# Side-chain chemistry of a minibinder against a putative HTH-type transcriptional regulator

A surface that mixes exposed hydrocarbon with charged and hydrogen-bonding groups poses a double problem: a binder must cover the nonpolar parts without stripping the polar ones of water and leaving them unpaired. The site on this putative HTH-type transcriptional regulator from Pseudomonadota is such a surface, and the binder is an 82-residue helical minibinder. All structures and binding effects here are computed, and none is measured.

Target sequence: MRRTCLKNAKCPVARSLDTVGDWWTLLIVRDALKGACRFGEFQKSLGLAKNILSARLRTMVENGILELQPAADGSPHNEYHLTASGAQLQLVLVALRQWGERNLFEQGEPMMVMLDKESGQPVQRLQLTSQDGRMLTPADVHVKEGAANAPLKKSKQTRARQAR

Starting binder sequence: MSEEEYKEIMKKRIKEIEEIIKIGMKQDSEEAVKKVLTDEQRKIYESWDDDTWEFILSFAILEKYLSDDDKYKQYEAFLNSQ

Predicted structure:
């Protein structure tokens, strides 16, 4: 089924899915976080058809998740690198991984694990916390409409204070 | 061959590639691409190796930042390297 456009949704989850809700986008981000930066590297890792990969990489650049850079070695090929915005998807991937680990594997089934390089220990489970550090459950939160921008515009308030 | 004649042949090759790119990036599968292309376009599309695909994708992203003259020069350099 063709996906409904969600780019104007007020829900940030719905709007995010317009950008990353396709099967391949988050897997491309996963590979980019591991250092893949060339078309052939993504294609080899994911095995998807070249026209599909091409369309996904183009969309990810248009959406600001990836950016093109000249190859560091001076070759005529461009590289696809995560932007600052794209790199922030790392925690989304960790949350998705941890949900999958908990819900989609049978006991004893082989699984790829994420380890802290320094300690060799598994990465800690992500926790939702309040501003004052309390652990929150889904029952502890509610969602309501609010403003997307910062609550204050510095130039307006600076001028108002000076006039007063 | 005259310089004008060479340039017109090169522009025609570039336009053919651009048409195939436009069609191919709209489709949901490799099979769908092949169904909508003409036989001539399909032969060109199926001939693309990995280096060609890397050029085509990066160029499709970058072309909006290039003058027509720079677009021609980049395509010309790539096609002559084949």
């Amino acid at each position: 089924m063709r996906r409904t456009c969600l780019k104007n949704a007020k829900c940030p989850v719905a709007r995010s899915l317009d950008t990353v809700g396709d099967w391949w986008t988050l897997l491309i981000v996963r590979d980019a976080l591991k250092g893949a930066c060339r078309f052939g590297e993504f294609q080899k890792s994911l095995g998807l058809a070249k026209n599909i990969l091409s369309a996904r990489l183009r969309t990810m650049v248009e959406n600001g998740i990836l950016e093109l850079q000249p190859a560091a070695d001076g070759s005529p090929h461009n590289e696809y690198h995560l932007t600052a915005s794209g790199a922030q998807l790392q925690l989304v991937l960790v949350a998705l991984r941890q949900w999958g680990e908990r819900n989609l594997f049978e006991q004893g089934e082989p699984m790829m694990v994420m380890l802290d390089k320094e300690s060799g220990q598994p990465v800690q489970r992500l926790q939702l916390t309040s501003q004052d550090g309390r652990m929150l459950t889904p029952a502890d939160v509610h969602v309501k409409e609010g403003a997307a921008n910062a609550p204050l515009k510095k130039s307006k308030q600076t001028r108002a204070r000076q006039a007063r | 061959m005259s310089e004008e004649e060479y340039k017109e042949i090169m522009k025609k090759r570039i336009k053919e590639i651009e048409e195939i790119i436009k069609i191919g990036m709209k489709q949901d599968s490799e099979e769908a691409v092949k169904k909508v292309l003409t036989d001539e376009q399909r032969k060109i599309y199926e001939s693309w190796d990995d280096d060609t695909w890397e050029f085509i994708l990066s160029f499709a992203i970058l072309e909006k930042y290039l003058s027509d003259d720079d677009k021609y020069k980049q395509y010309e350099a790539f096609l002559n390297s084949q």

Initially, binder helix 4 lies across target F39, L57, V61, L68 and Y80, while helices 1 and 2 meet target N51, S54 and R58. Each round applies its swaps to the working design, the best binder so far, and is judged against it.

## 1. D28I+Y45N

In the presence of D28I+Y45N, predicted binding is diminished. Binder D28, in a loop, only grazes target I52, as Y45 in helix 3 does target N51. The variant cannot be placed reliably on the target, and such marginal contacts do not explain why. Neither swap is kept.

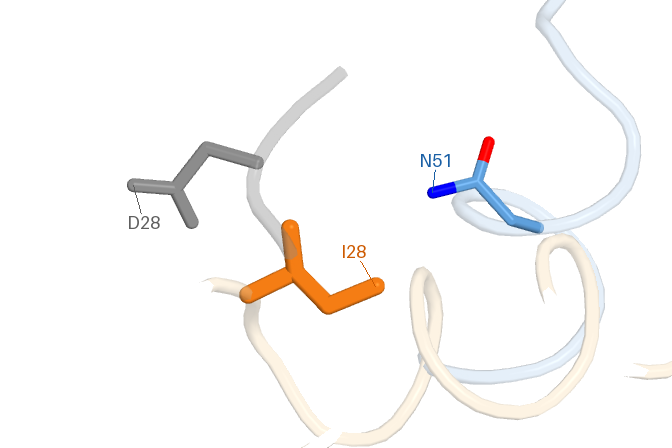
D28I near target N51, overlaid on the earlier pose, with the old side chain gray, the new one orange and the target blue. These views use one predicted model apiece and draw its polar contacts as dashes; a bond that most other predictions lack is treated as absent in the text.

## 2. L57K+A60S

L57K+A60S is predicted to make the binder bind worse. In helix 4, binder L57 rests against target F39, S54, L57 and Y80, while A60 brushes target R58. No dependable complex emerges, plausibly because lysine brings a charge into largely nonpolar surroundings, although the serine may contribute. The starting design stays.

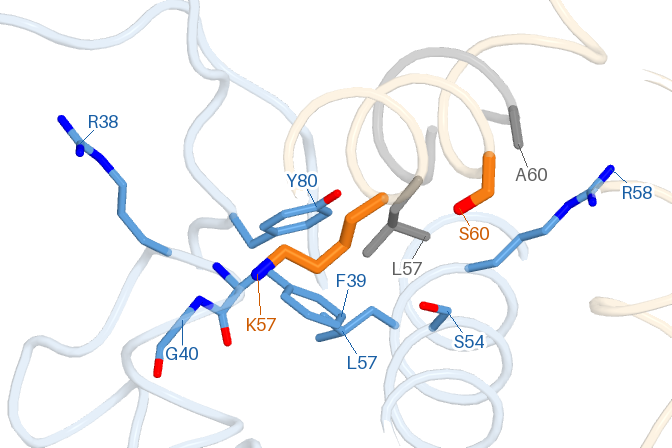
L57K+A60S overlaid on the earlier pose, with target F39, S54, L57, R58 and Y80.

## 3. G24A

As far as predicted binding goes, G24A is strongly beneficial. The helix 1 glycine hardly reaches target N51, whereas alanine hydrogen-bonds to it through the binder backbone. Binder W53 also gains a hydrogen bond to target S54, while binder D51 and E54 stop packing against target H77. Alanine favors helical geometry more than glycine does, so it may steady the backbone facing N51. G24A enters the working design.

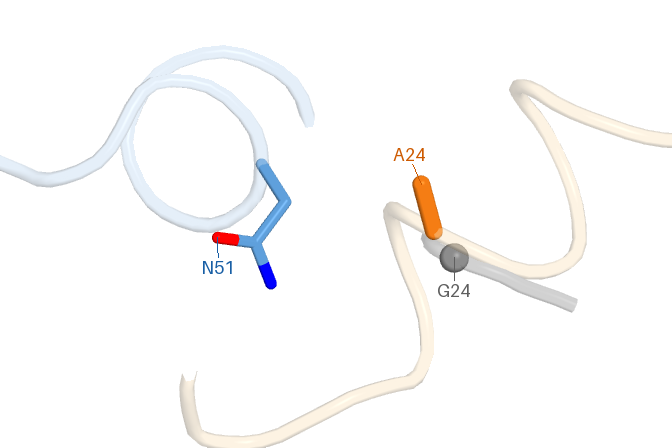
G24A beside target N51.

## 4. I61L

With I61L, modelled binding is greatly diminished. The helix 4 isoleucine fits against target R58, V61, L68 and Y80. Leucine loses V61, and renewed packing of binder D51 and E54 against target H77 does not compensate. Because these side chains are isomers, the position of the branch probably matters more than overall hydrophobicity. I61 is retained.

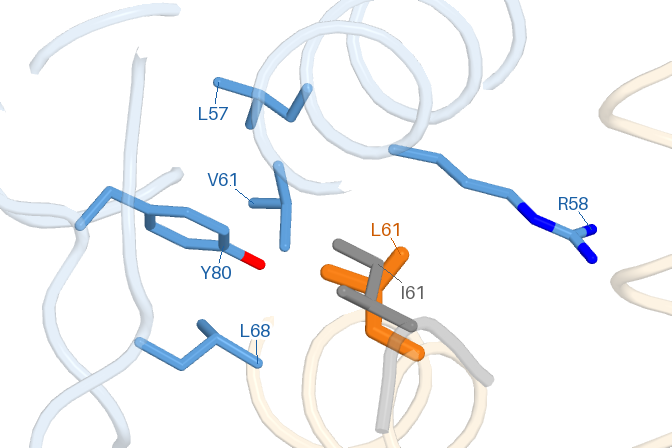
I61L among target L57, R58, V61, L68 and Y80.

## 5. E54D+F55L

E54D+F55L is expected to weaken binding. In helix 4, aspartate keeps the salt bridge to target R38 but no longer packs against it, and adds packing and a hydrogen bond with target H77. Binder F55 only skims target P76, whereas leucine lies against P76 and H77. Elsewhere, binder K64 gains a salt bridge to target E62, and binder W53 leaves target N51. The lost packing may outweigh the gains, but the contacts give no clear explanation. The pair is dropped.

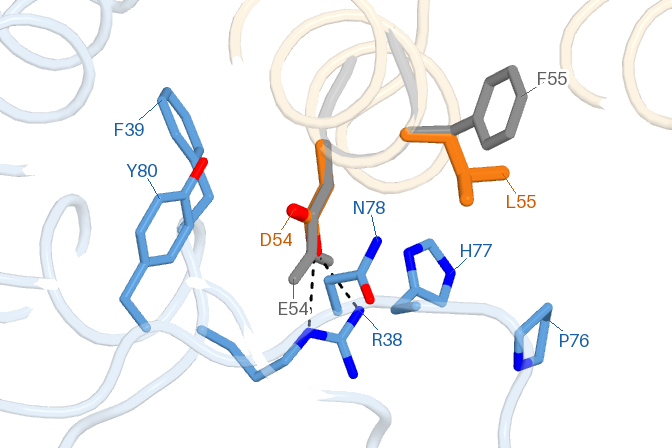
E54D+F55L with target R38, F39, P76 and H77.

## 6. M25K+Y45L

For predicted binding, M25K+Y45L is highly detrimental. Binder M25, in helix 1, covers target S54, A55 and R58, while Y45 is peripheral. The variant has no reliable bound arrangement. Lysine may be repelled by target R58, though its effect cannot be separated from that of Y45L. Both are set aside.

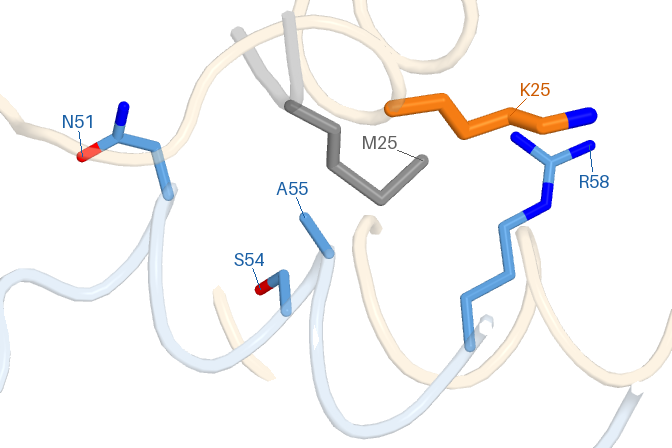
M25K overlaid on the earlier pose, with target N51, S54, A55 and R58.

## 7. E30T+Y65L

In the presence of E30T+Y65L, computed binding falls sharply. Binder E30, in helix 2, scarcely meets target N51, but Y65 in helix 4 leans on target A160 and R161. The variant's placement is uncertain. Loss of the broad aromatic ring is a plausible cause, as is threonine's poorer fit to a helix. The working design is unchanged.

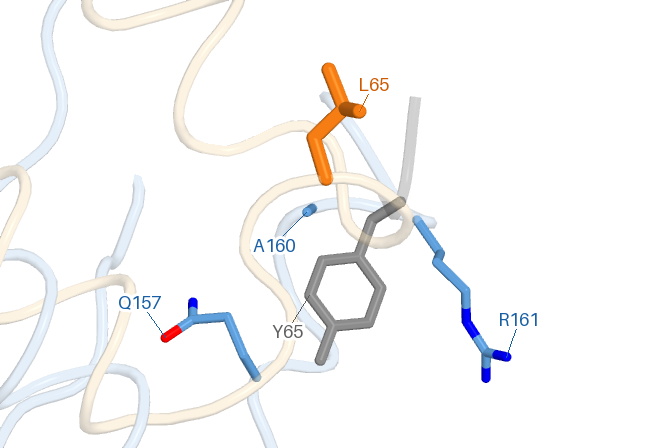
Y65L overlaid on the earlier pose, with target Q157, A160 and R161.

## 8. E30D+E54V

E30D+E54V is predicted to make binding much worse. Binder E54 lies along target R38 and F39 and forms a salt bridge with the arginine, which valine cannot do. That loss could explain the absence of a trustworthy complex, although both new residues also favor helices less than glutamate does. Neither is adopted.

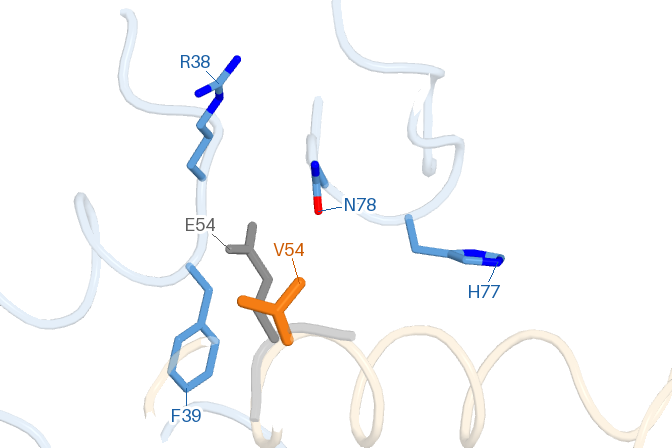
E54V with target R38, F39, H77 and N78.

## 9. D70E

As far as modelled binding goes, D70E is essentially neutral. Neither acid makes lasting contact with the target from this helix 5 position, so an extra methylene with the same charge presumably changes little. D70 stays.

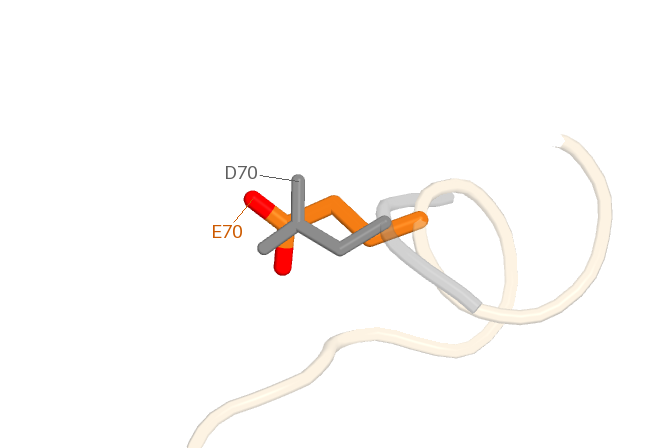
D70E, with no target residue close enough to draw.

## 10. W53D

With W53D, predicted binding is severely diminished. The helix 4 tryptophan spreads over target F39, K50 and N51 and hydrogen-bonds to target S54. The aspartate variant finds no convincing position, which suggests that a negative charge near K50 cannot replace the large indole surface. W53 is retained.

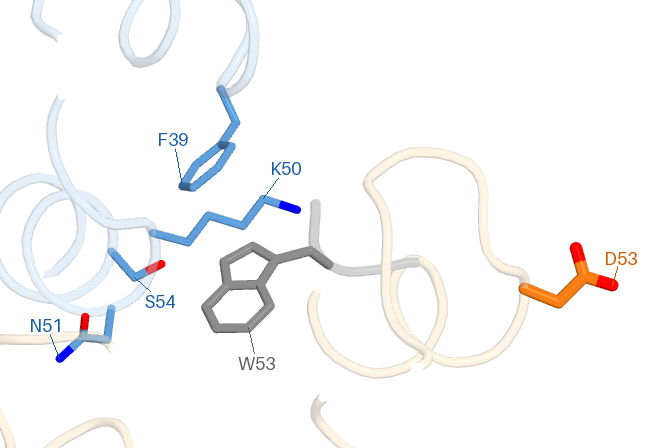
W53D overlaid on the earlier pose, with target F39, K50, N51 and S54.

## 11. M25Q+E54T

M25Q+E54T is expected to make the binder bind far worse. The swaps replace the methionine covering target S54, A55 and R58 and the glutamate paired with target R38. Threonine is short and uncharged, so a lost salt bridge is a reasonable suspicion, but no reliable complex results and neither swap is isolated. The pair is discarded.

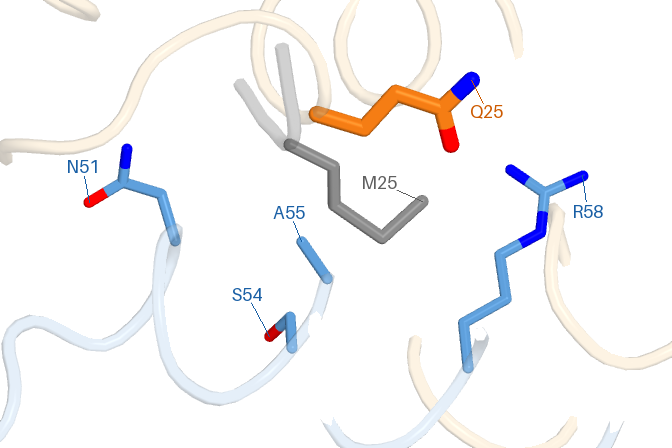
M25Q overlaid on the earlier pose, with target N51, S54, A55 and R58.

## 12. A24D+E54D

For computed binding, A24D+E54D is strongly detrimental. One aspartate adds bulk and charge where the binder backbone bonds to target N51, and the other shortens the side chain reaching target R38. Either might account for the poorly defined complex, and neither is carried forward.

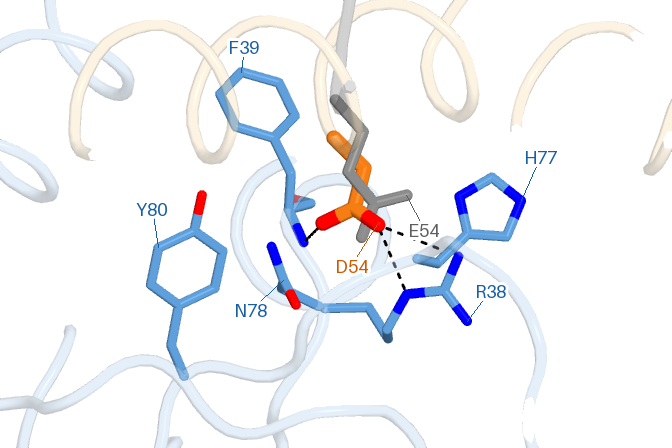
E54D with target R38, F39, H77, N78 and Y80.

## 13. A24Q

In the presence of A24Q, predicted binding is greatly reduced. Alanine permits the backbone hydrogen bond to target N51, whereas the glutamine variant cannot be positioned with confidence. Glutamine is uncharged and suits helices, so crowding at this close approach is the likelier cause. A24 stays.

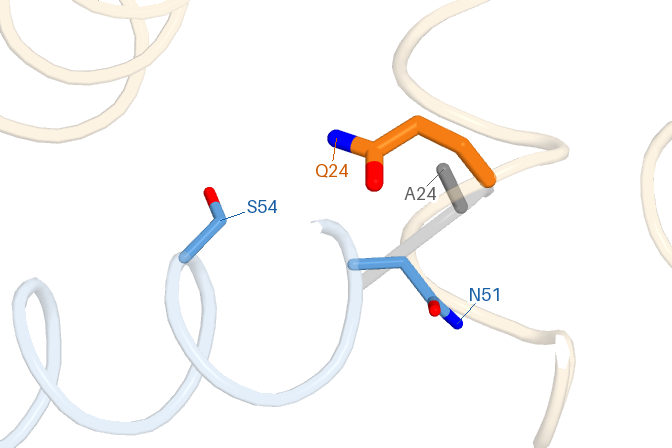
A24Q beside target N51 and S54.

## 14. M25Q+L57Q

M25Q+L57Q is predicted to make the binder bind better. Binder Q25 preserves methionine's packing against target S54 and A55, and hydrogen-bonds to S54 and R58. At binder position 57, leucine touches target F39 and S54, whereas glutamine lies against F39 and Y80 and hydrogen-bonds to the tyrosine. Binder E54 gains a hydrogen bond to the backbone of target G40, while binder W53 loses its bond to target S54.

Glutamine may suit both places because its methylenes can pack while its neutral amide pairs with polar neighbours, without the charge that lysine brings in rounds 2 and 6. Both swaps join the working design.

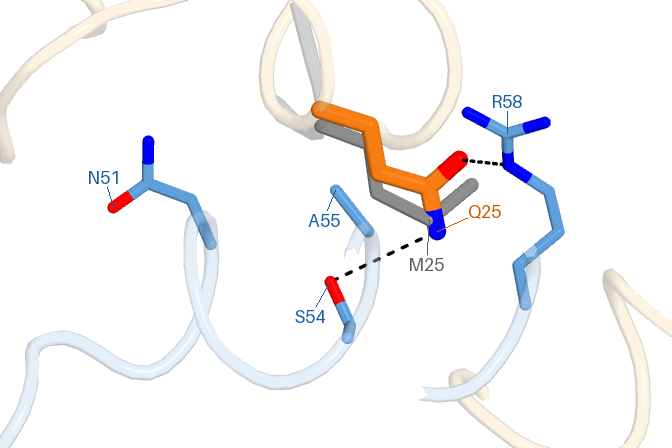
M25Q with target N51, S54, A55 and R58.

## 15. E54D+F55L

On this working design, E54D+F55L is highly detrimental to predicted binding. Aspartate keeps the salt bridge to target R38 and contact with F39, but loses the R38 packing and the G40 hydrogen bond. Binder L55 merely brushes target P76 and N78, where F55 has no lasting contact, and binder Q57 shifts its packing from target Y80 to S54. Glutamate's reach seems to matter, though F55L may share responsibility. The pair is rejected.

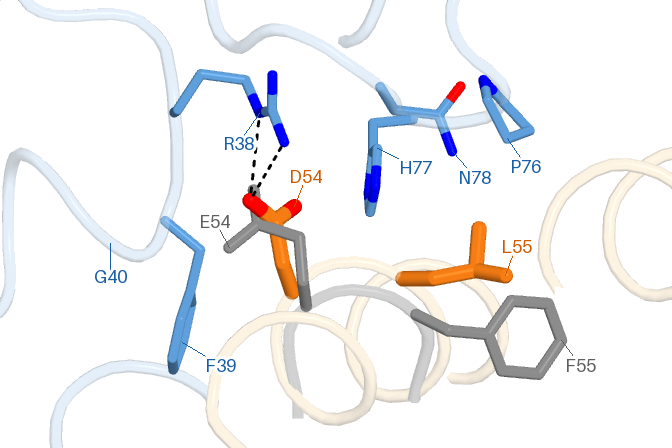
E54D+F55L with target R38, F39, G40, P76 and N78.

## 16. Q57L

With Q57L, modelled binding is diminished. Leucine contacts target F39, S54, L57 and Y80 but cannot hydrogen-bond to the tyrosine, and binder E54 loses its bond to target G40. A new salt bridge from binder D51 to target R38 does not make up the difference. This reversal isolates a benefit of Q57 when Q25 is present, probably from hydrogen bonding. Q57 stays.

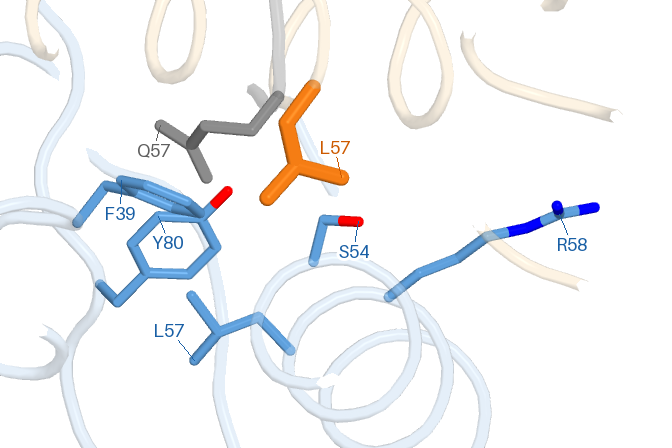
Q57L among target F39, S54, L57, R58 and Y80.

## The preferred design and what the site favors

The best design overall comes from round 14. It carries G24A+M25Q+L57Q, has a confidently modelled interface and is predicted to bind far better than the start.

Final binder sequence: MSEEEYKEIMKKRIKEIEEIIKIAQKQDSEEAVKKVLTDEQRKIYESWDDDTWEFIQSFAILEKYLSDDDKYKQYEAFLNSQ

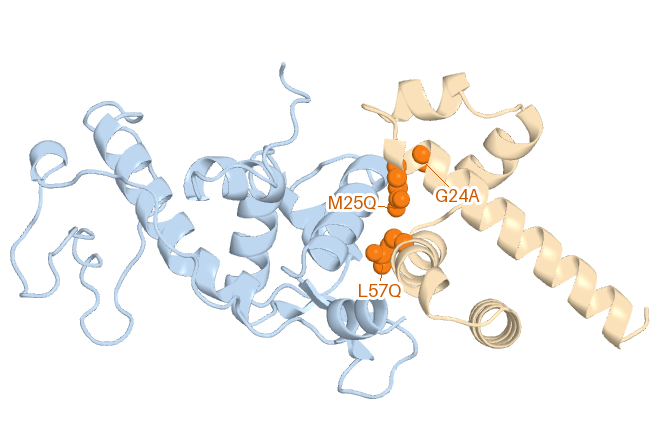
The final complex, with the target pale blue, the binder pale orange and side chains that differ from the start as orange spheres.

The predictions favor an interface carried by binder helix 4. They prefer a large aromatic residue at 53 against target F39 and K50, glutamine at 57 to bond with target Y80, and isoleucine at 61 to fit target V61 and L68. Paired swaps suggest, less directly, that 54 needs glutamate's length and charge to engage target R38 and G40, and that 65 should keep its tyrosine against target A160 and R161. In binder helix 1, alanine is favored at 24 beside target N51, and glutamine at 25 suits target S54 and R58, although its separate benefit is not established.

The predictions argue against bulk at 24, a small acid at 53 and altered branching at 61, and more tentatively against lysine at 25 or 57 and shorter side chains at 54. Overall, they favor closely fitted nonpolar side chains, with neutral hydrogen-bonding groups where the target's hydrophobic patch meets its polar residues.